# Nanobody variants against a HotDog ACOT-type protein

The target was a HotDog ACOT-type domain-containing protein from Aerococcus. Its site combined a loop and strand near the N-terminus with a later stretch of strand, loop and helix, where acidic side chains lay among small and nonpolar ones.

Target sequence: MKKEAIVMKHCKETRVVQTHRIMPQETNSFGNMFGGQLLSLVDNSASVSASRMSRTVVMTAAMDKMNFLAPLPENDSVCVESFVSGVGKKSCEVFVKVLGEHLATGERYIAATSFMTFVAITDDPDFRMPEIVADSEEEAMICSGYDQRRQERLSQRQADQALHEKLTKQVFWLDEDYYKSGN

Starting nanobody: QVQLQESGGGLVQAGGSLRLSCTTSGFTIRYVAMSWFRQAPGEEREFVGAIIGIDGITDYADSVKGRFTISRDNAKNTFYLQMNSLKTEDTAVYYCAASPNLSRYRSGELVYWGQGTQVTVSS

The structures and all effects on binding came from a prediction model, so they are presumably fair estimates, but none was measured. Residues are numbered sequentially along each chain, not by an antibody scheme. Each round mutated the reference, meaning the best design up to that point, and was compared with it.

## Positions 26, 30 and 110

Round 1 made G26S in CDR1, where the glycine had only grazed target H10. The variant was far superior by the score and became the reference. S26 formed a backbone hydrogen bond to H10, and its neighbour F27 came to rest against target M8. Serine allows fewer backbone conformations than glycine, so it may have steadied this part of the loop against the target strand.

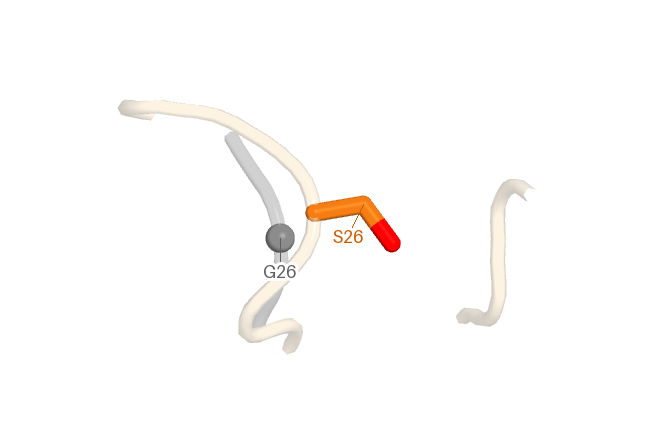
G26S, with no target residue near enough to draw; close-ups show the old side chain in gray, the new one in orange and target residues in blue. The close-ups each come from a single predicted structure, whose polar contacts are dashed; the discussion ignores those that don't recur across predictions.

Round 2 introduced L110H in CDR3. The leucine had made glancing contact with target I6, R128 and E131. By the score the histidine was superior, and it was carried forward with S26. H110 made no steady contact with the target, so the contacts did not explain the gain. A polar residue may simply have suited this marginal position better.

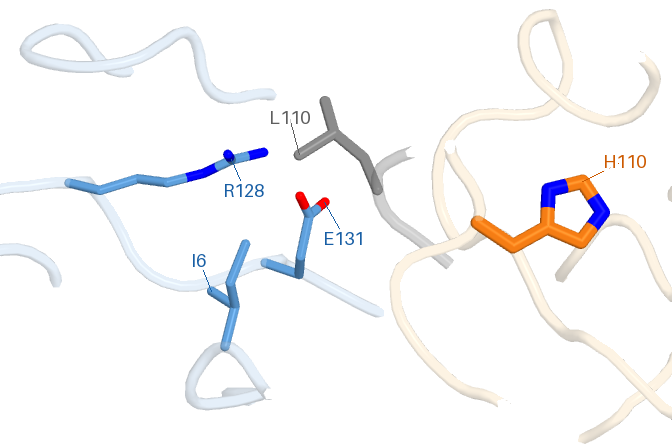
L110H with target I6, R128 and E131.

Round 3 paired S26G with R30K in CDR1. S26 had made its backbone hydrogen bond to target H10, and R30 a salt bridge with target E137. The pair proved far inferior by the score and was dropped. G26 and K30 kept those interactions, and binder Y112 gained a hydrogen bond to the backbone of target M8. However, F27 came away from M8, and Y112 from target E131. The lost packing was a plausible cause, though lysine's own effect could not be separated.

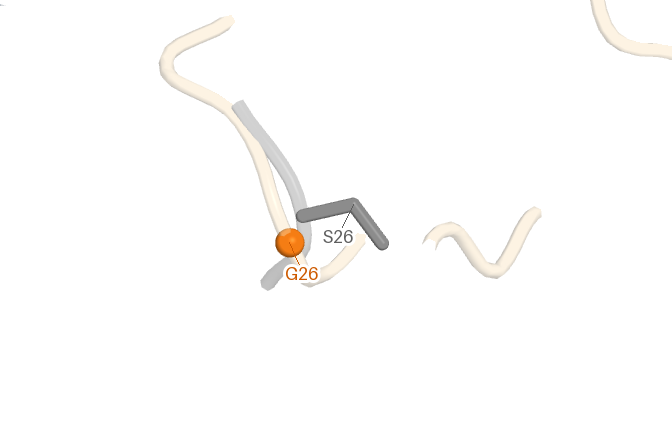
S26G, with no target residue close enough to show.

## CDR2 and the target helix

Round 4 tried I54L in CDR2, where the isoleucine had rested on target A140. The score was essentially level, and the reference kept I54. L54 reached target M141 as well as A140. Moving the side-chain branch outward apparently widened the nonpolar contact with the helix, without a clear predicted benefit.

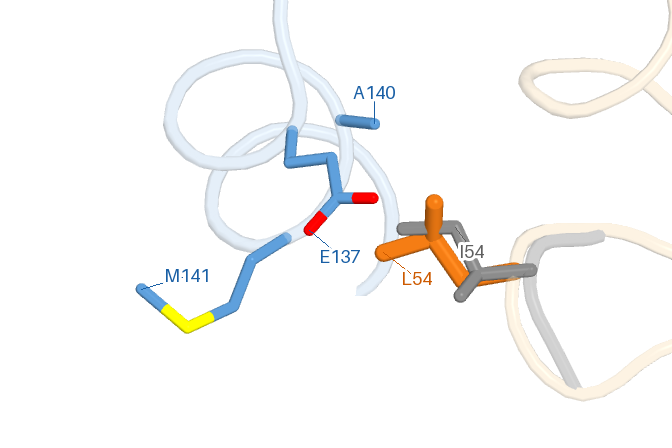
I54L with target E137, A140 and M141.

## CDR1 and positions 103 and 108 of CDR3

Round 5 combined F27K in CDR1 with G108S in CDR3. F27 had lain against target M8, while G108 had no consistent partner on the target. This variant was far inferior by the score and was set aside. The model could not place it reliably, leaving no new contacts to read. Putting a charge where an aromatic ring had met methionine was the likelier problem, but a cost from G108S could not be excluded.

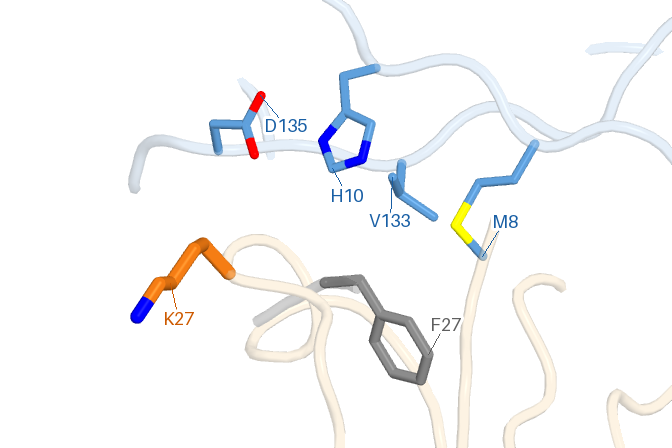
F27K, laid onto the earlier design's pose, with target M8, H10, V133 and D135.

In round 6, R30Y replaced the arginine that had paired with target E137. Tyrosine came out far inferior by the score, so R30 stayed. No trustworthy pose was obtained. Tyrosine can donate a hydrogen bond but carries no positive charge, which suggested that charge pairing with the glutamate helped to position CDR1.

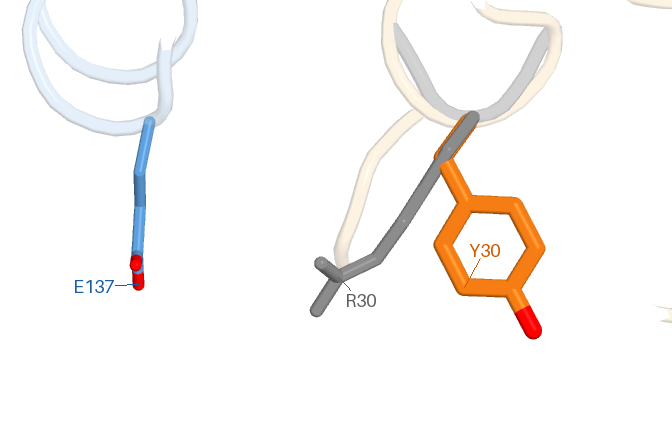
R30Y with target E137.

Round 7 made S26G alone, at the residue whose backbone bonded to target H10. The result was far inferior by the score, and serine was retained. G26 only brushed H10, and the packing of binder F27 on target M8 and of binder Y112 on target E131 disappeared again. This mirrored round 1 and fitted a loosening of the loop. It also meant that round 3 could not be read as evidence against lysine at position 30.

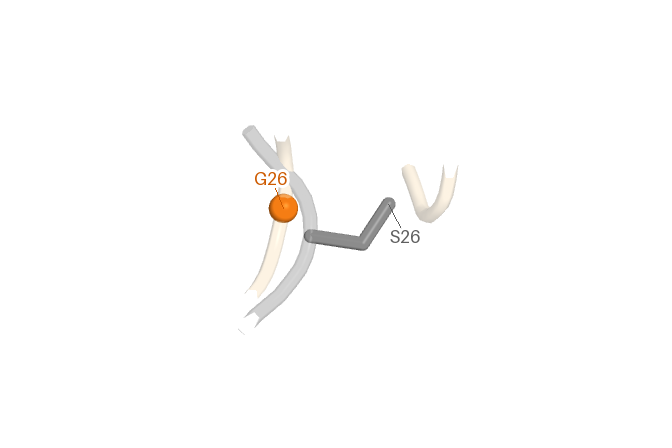
S26G, with no target residue within drawing distance.

Round 8 joined S26G to S103G in CDR3. The serines had made hydrogen bonds to the target, S26 through the backbone to H10 and S103 to D147. By the score, the double mutant was far inferior to the reference, which stood. G26 kept its bond, but G103 scarcely reached D147, and binder F27 and Y112 lost the same packing as before. Because S26G was costly alone, the price of removing the hydroxyl at 103 remained unknown.

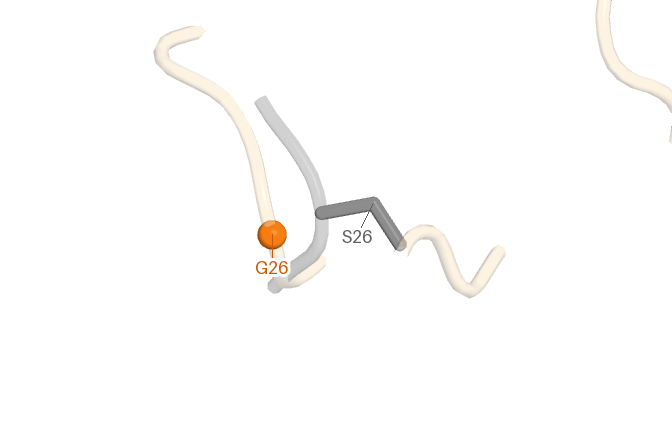
The S26G mutation, with no target residue near enough to appear.

Round 9 changed the same serines, the partners of target H10 and D147, through S26G and S103N. This pair too was far inferior by the score and was not kept. G26 held the backbone bond, and N103 both hydrogen-bonded to D147 and lay against it. Yet binder F27, P100 and Y112 lost their packing on target M8, V133 and E131, respectively. Every return to glycine had separated F27 from M8, whereas the H10 bond usually survived. Serine's value therefore seemed to lie more in organising the surrounding packing than in that bond.

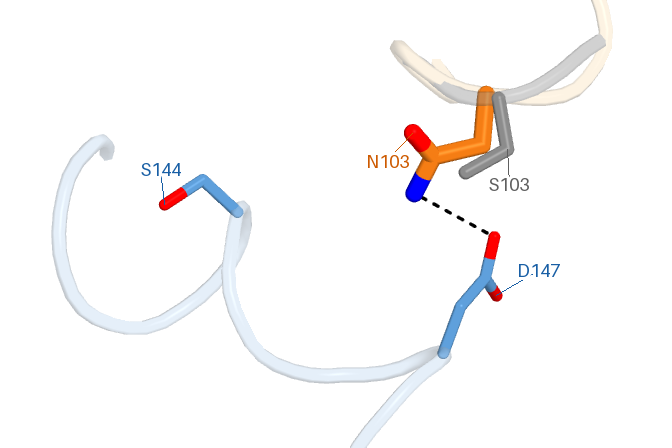
S103N with target S144 and D147.

## The aromatic residues of CDR1

Round 10 tested Y31W. The tyrosine had nestled against target A134, D135, S136, E137 and A140, where a loop entered a helix, and had hydrogen-bonded to the backbone of E137. Tryptophan was far inferior by the score, leaving Y31 in place. The variant could not be positioned with confidence. Its larger ring system may not have fitted this junction, and it lacked tyrosine's hydroxyl.

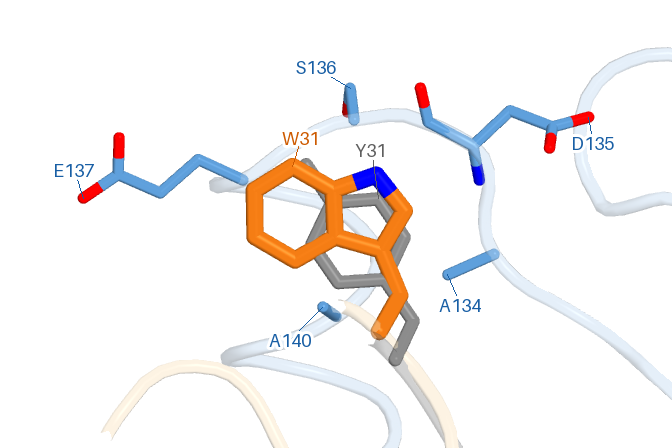
Y31W with target A134, D135, S136, E137 and A140.

Round 11 made F27N, exchanging the ring that had covered target M8 for a small amide. The variant ranked as far inferior by the score and was discarded. Its placement on the target was uncertain. Unlike round 5, this round isolated position 27, and both results fitted a need for a sizeable hydrophobic group against the methionine.

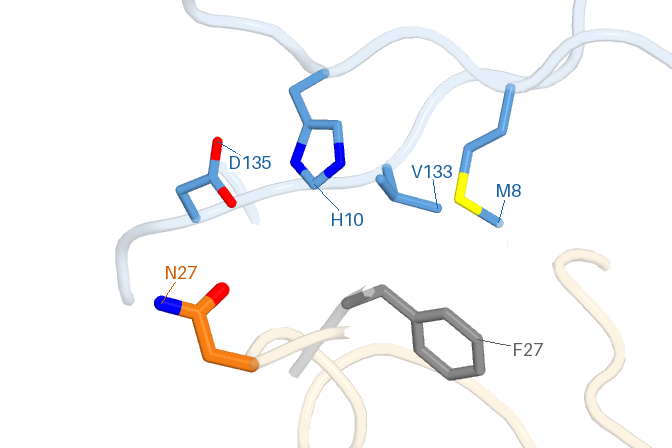
F27N, laid onto the earlier design's pose, with target M8, H10, V133 and D135.

## Residues facing target E137 to S144

Round 12 combined I54L in CDR2 with L102I in CDR3. I54 had contacted target A140, and L102 target S144. Together the mutations were superior by the score, and both entered the reference alongside S26 and H110. L54 spanned A140 and M141, I102 stayed against S144, and binder S103 traded its hydrogen bond to target D147 for a packing contact. Since I54L alone had been neutral, the gain presumably came from L102I or from the combination. The two isomer swaps may have refined the fit while keeping both positions hydrophobic.

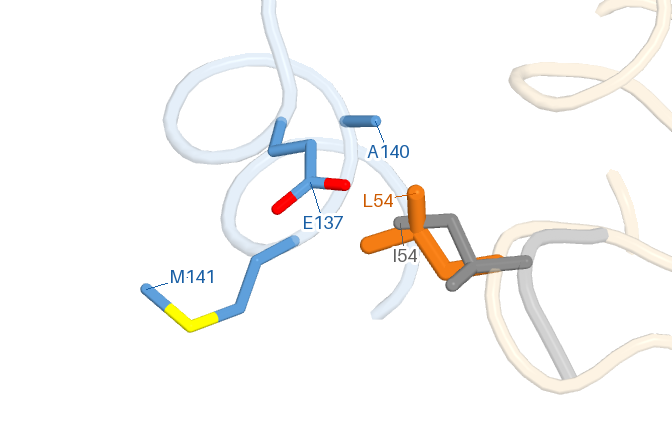
I54L with target E137, A140 and M141.

Round 13 introduced S26L and I102H, changing the backbone partner of target H10 and the side chain against target S144. The variant was far inferior by the score, and the reference was unchanged. L26 preserved the backbone bond, but H102 hardly met S144. Binder S103 regained its hydrogen bond to target D147, while P100 left target E131 and Y112 lost its bond to the backbone of target I6. CDR3 appeared to have shifted, although neither mutation could be blamed individually.

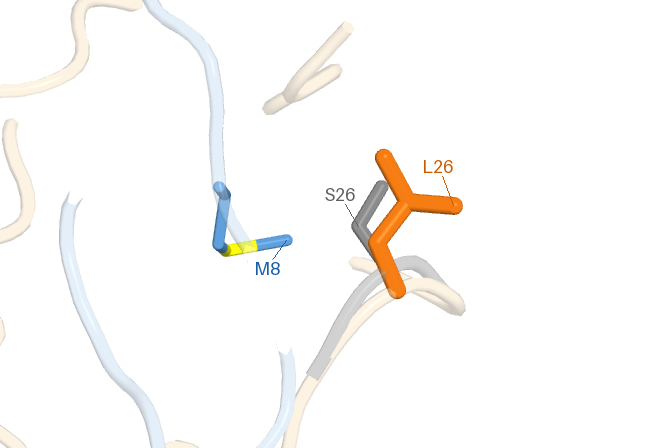
S26L with target M8.

Round 14 made Y31I, at the tyrosine that had lain along target A134 to E137 and A140 and bonded to the E137 backbone. By the score, isoleucine was far inferior, and it was not adopted. No dependable pose emerged. Hydrophobic character alone seemed insufficient here, as a branched aliphatic group offers neither a flat ring nor a hydrogen-bonding side chain.

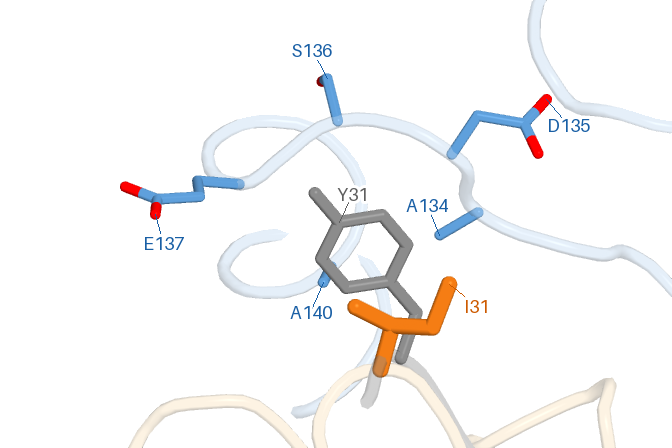
Y31I with target A134, D135, S136, E137 and A140.

In round 15, Y31A cut the same tyrosine at the target's loop-to-helix junction down to a methyl group. It was likewise far inferior by the score and was rejected. The model again found no convincing placement. With larger, aliphatic and minimal replacements all faring poorly, the site appeared to favor tyrosine's particular shape and polarity, though the roles of ring and hydroxyl were not separated.

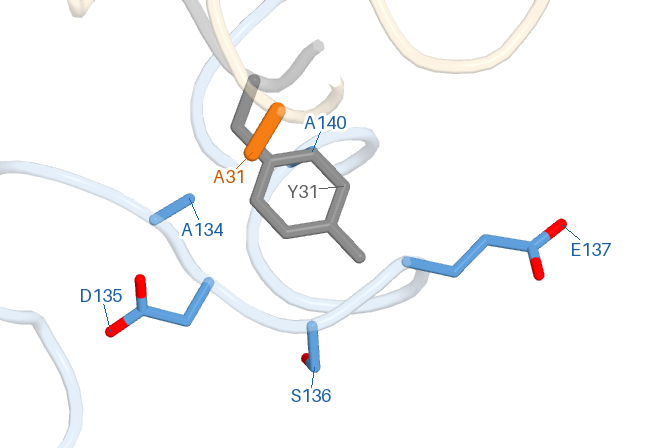
Y31A with target A134, D135, S136, E137 and A140.

## CDR3 near target E131 and D147

Round 16 tried N101V in CDR3, where the asparagine had hydrogen-bonded to target D147. Valine turned out far inferior by the score, so N101 remained. V101 only skimmed target E131 and D147. Binder S103 switched from packing against D147 to hydrogen bonding with it, Y112 gained a bond to the backbone of target V7, and L54 lost target M141. The new bonds evidently did not compensate, probably because a nonpolar side chain was a poor substitute for an amide beside acidic residues.

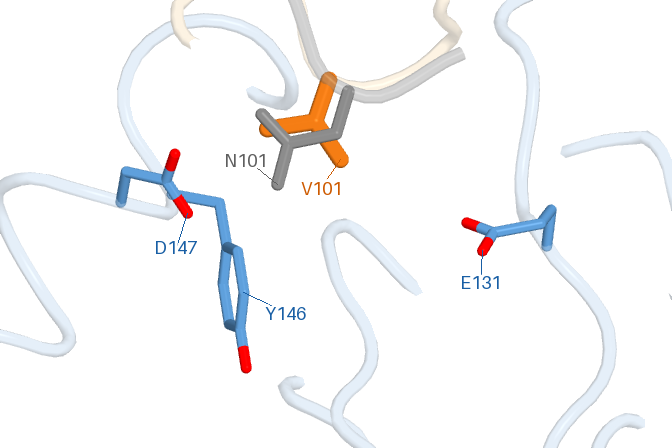
N101V with target E131, Y146 and D147.

Round 17 paired I102S with H110N. I102 had leaned on target S144, and in this reference H110 had lightly touched target I6, R128 and E131. The pair was inferior by the score, though not drastically, and was not carried forward. S102 made only faint contact with S144, and N110 had no stable partner on the target. Binder V111 settled against target I6 and E131, while L54 withdrew from target M141. Reduced packing along the helix was a reasonable explanation, but the mutations were not tested separately.

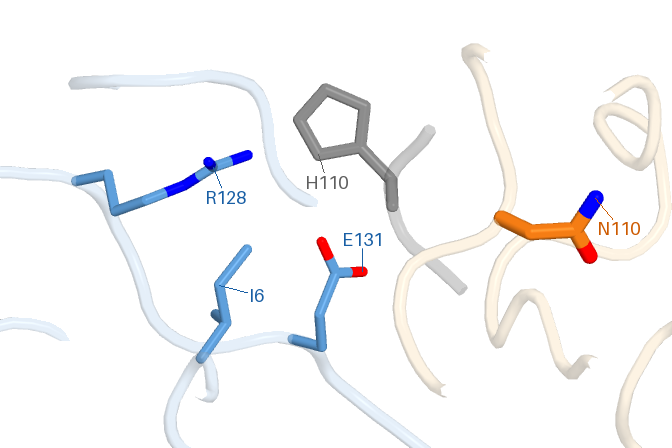
H110N with target I6, R128 and E131.

## The whole interface

The best design was the reference from round 12, carrying G26S, I54L, L102I and L110H. It was far superior to the start by the score, and its interface was predicted with confidence.

Final nanobody: QVQLQESGGGLVQAGGSLRLSCTTSSFTIRYVAMSWFRQAPGEEREFVGAIIGLDGITDYADSVKGRFTISRDNAKNTFYLQMNSLKTEDTAVYYCAASPNISRYRSGEHVYWGQGTQVTVSS

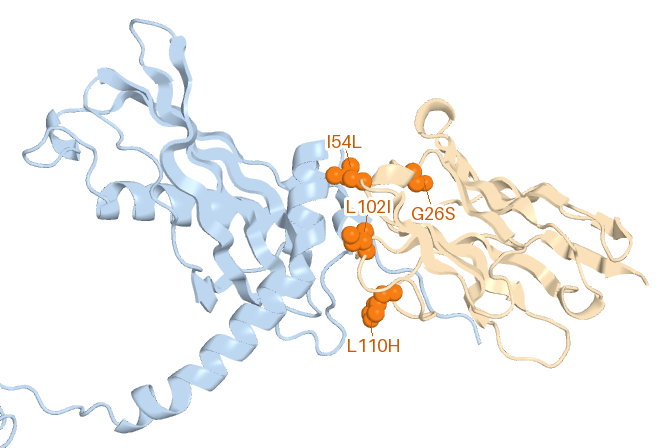
The whole final complex, with the target in pale blue, the binder in pale orange and the side chains that differ from the start as orange spheres.

Along the target's N-terminal segment, the predictions favored serine at binder position 26, beside H10, and phenylalanine at 27, against M8. Binder V2 and Y112 also covered M8, and Y112 bonded to the backbone of target I6, although neither was varied. At the start of the target helix, the predictions favored tyrosine at 31 and a positive partner for E137 at 30, with arginine the supported choice.

Further along, they favored branched hydrophobic side chains, best as the pair of L54 against target A140 and M141 and I102 against target S144. Target D147 was modelled with polar partners: a hydrogen bond from N101, contact from S103 and a salt bridge from the unvaried R104. At the rim, histidine was preferred to leucine at binder position 110, for reasons the contacts did not reveal.

The binder substitutions that the predictions most clearly disfavored were glycine at 26, a polar residue at 27, tyrosine at 30, any tested replacement of Y31 and valine at 101. Polar residues at 102 were also suspect, but appeared only in double mutants. Overall, the predictions favored keeping the aromatic and hydrophobic packing intact while giving the target's E137 and D147 charged or hydrogen-bonding partners.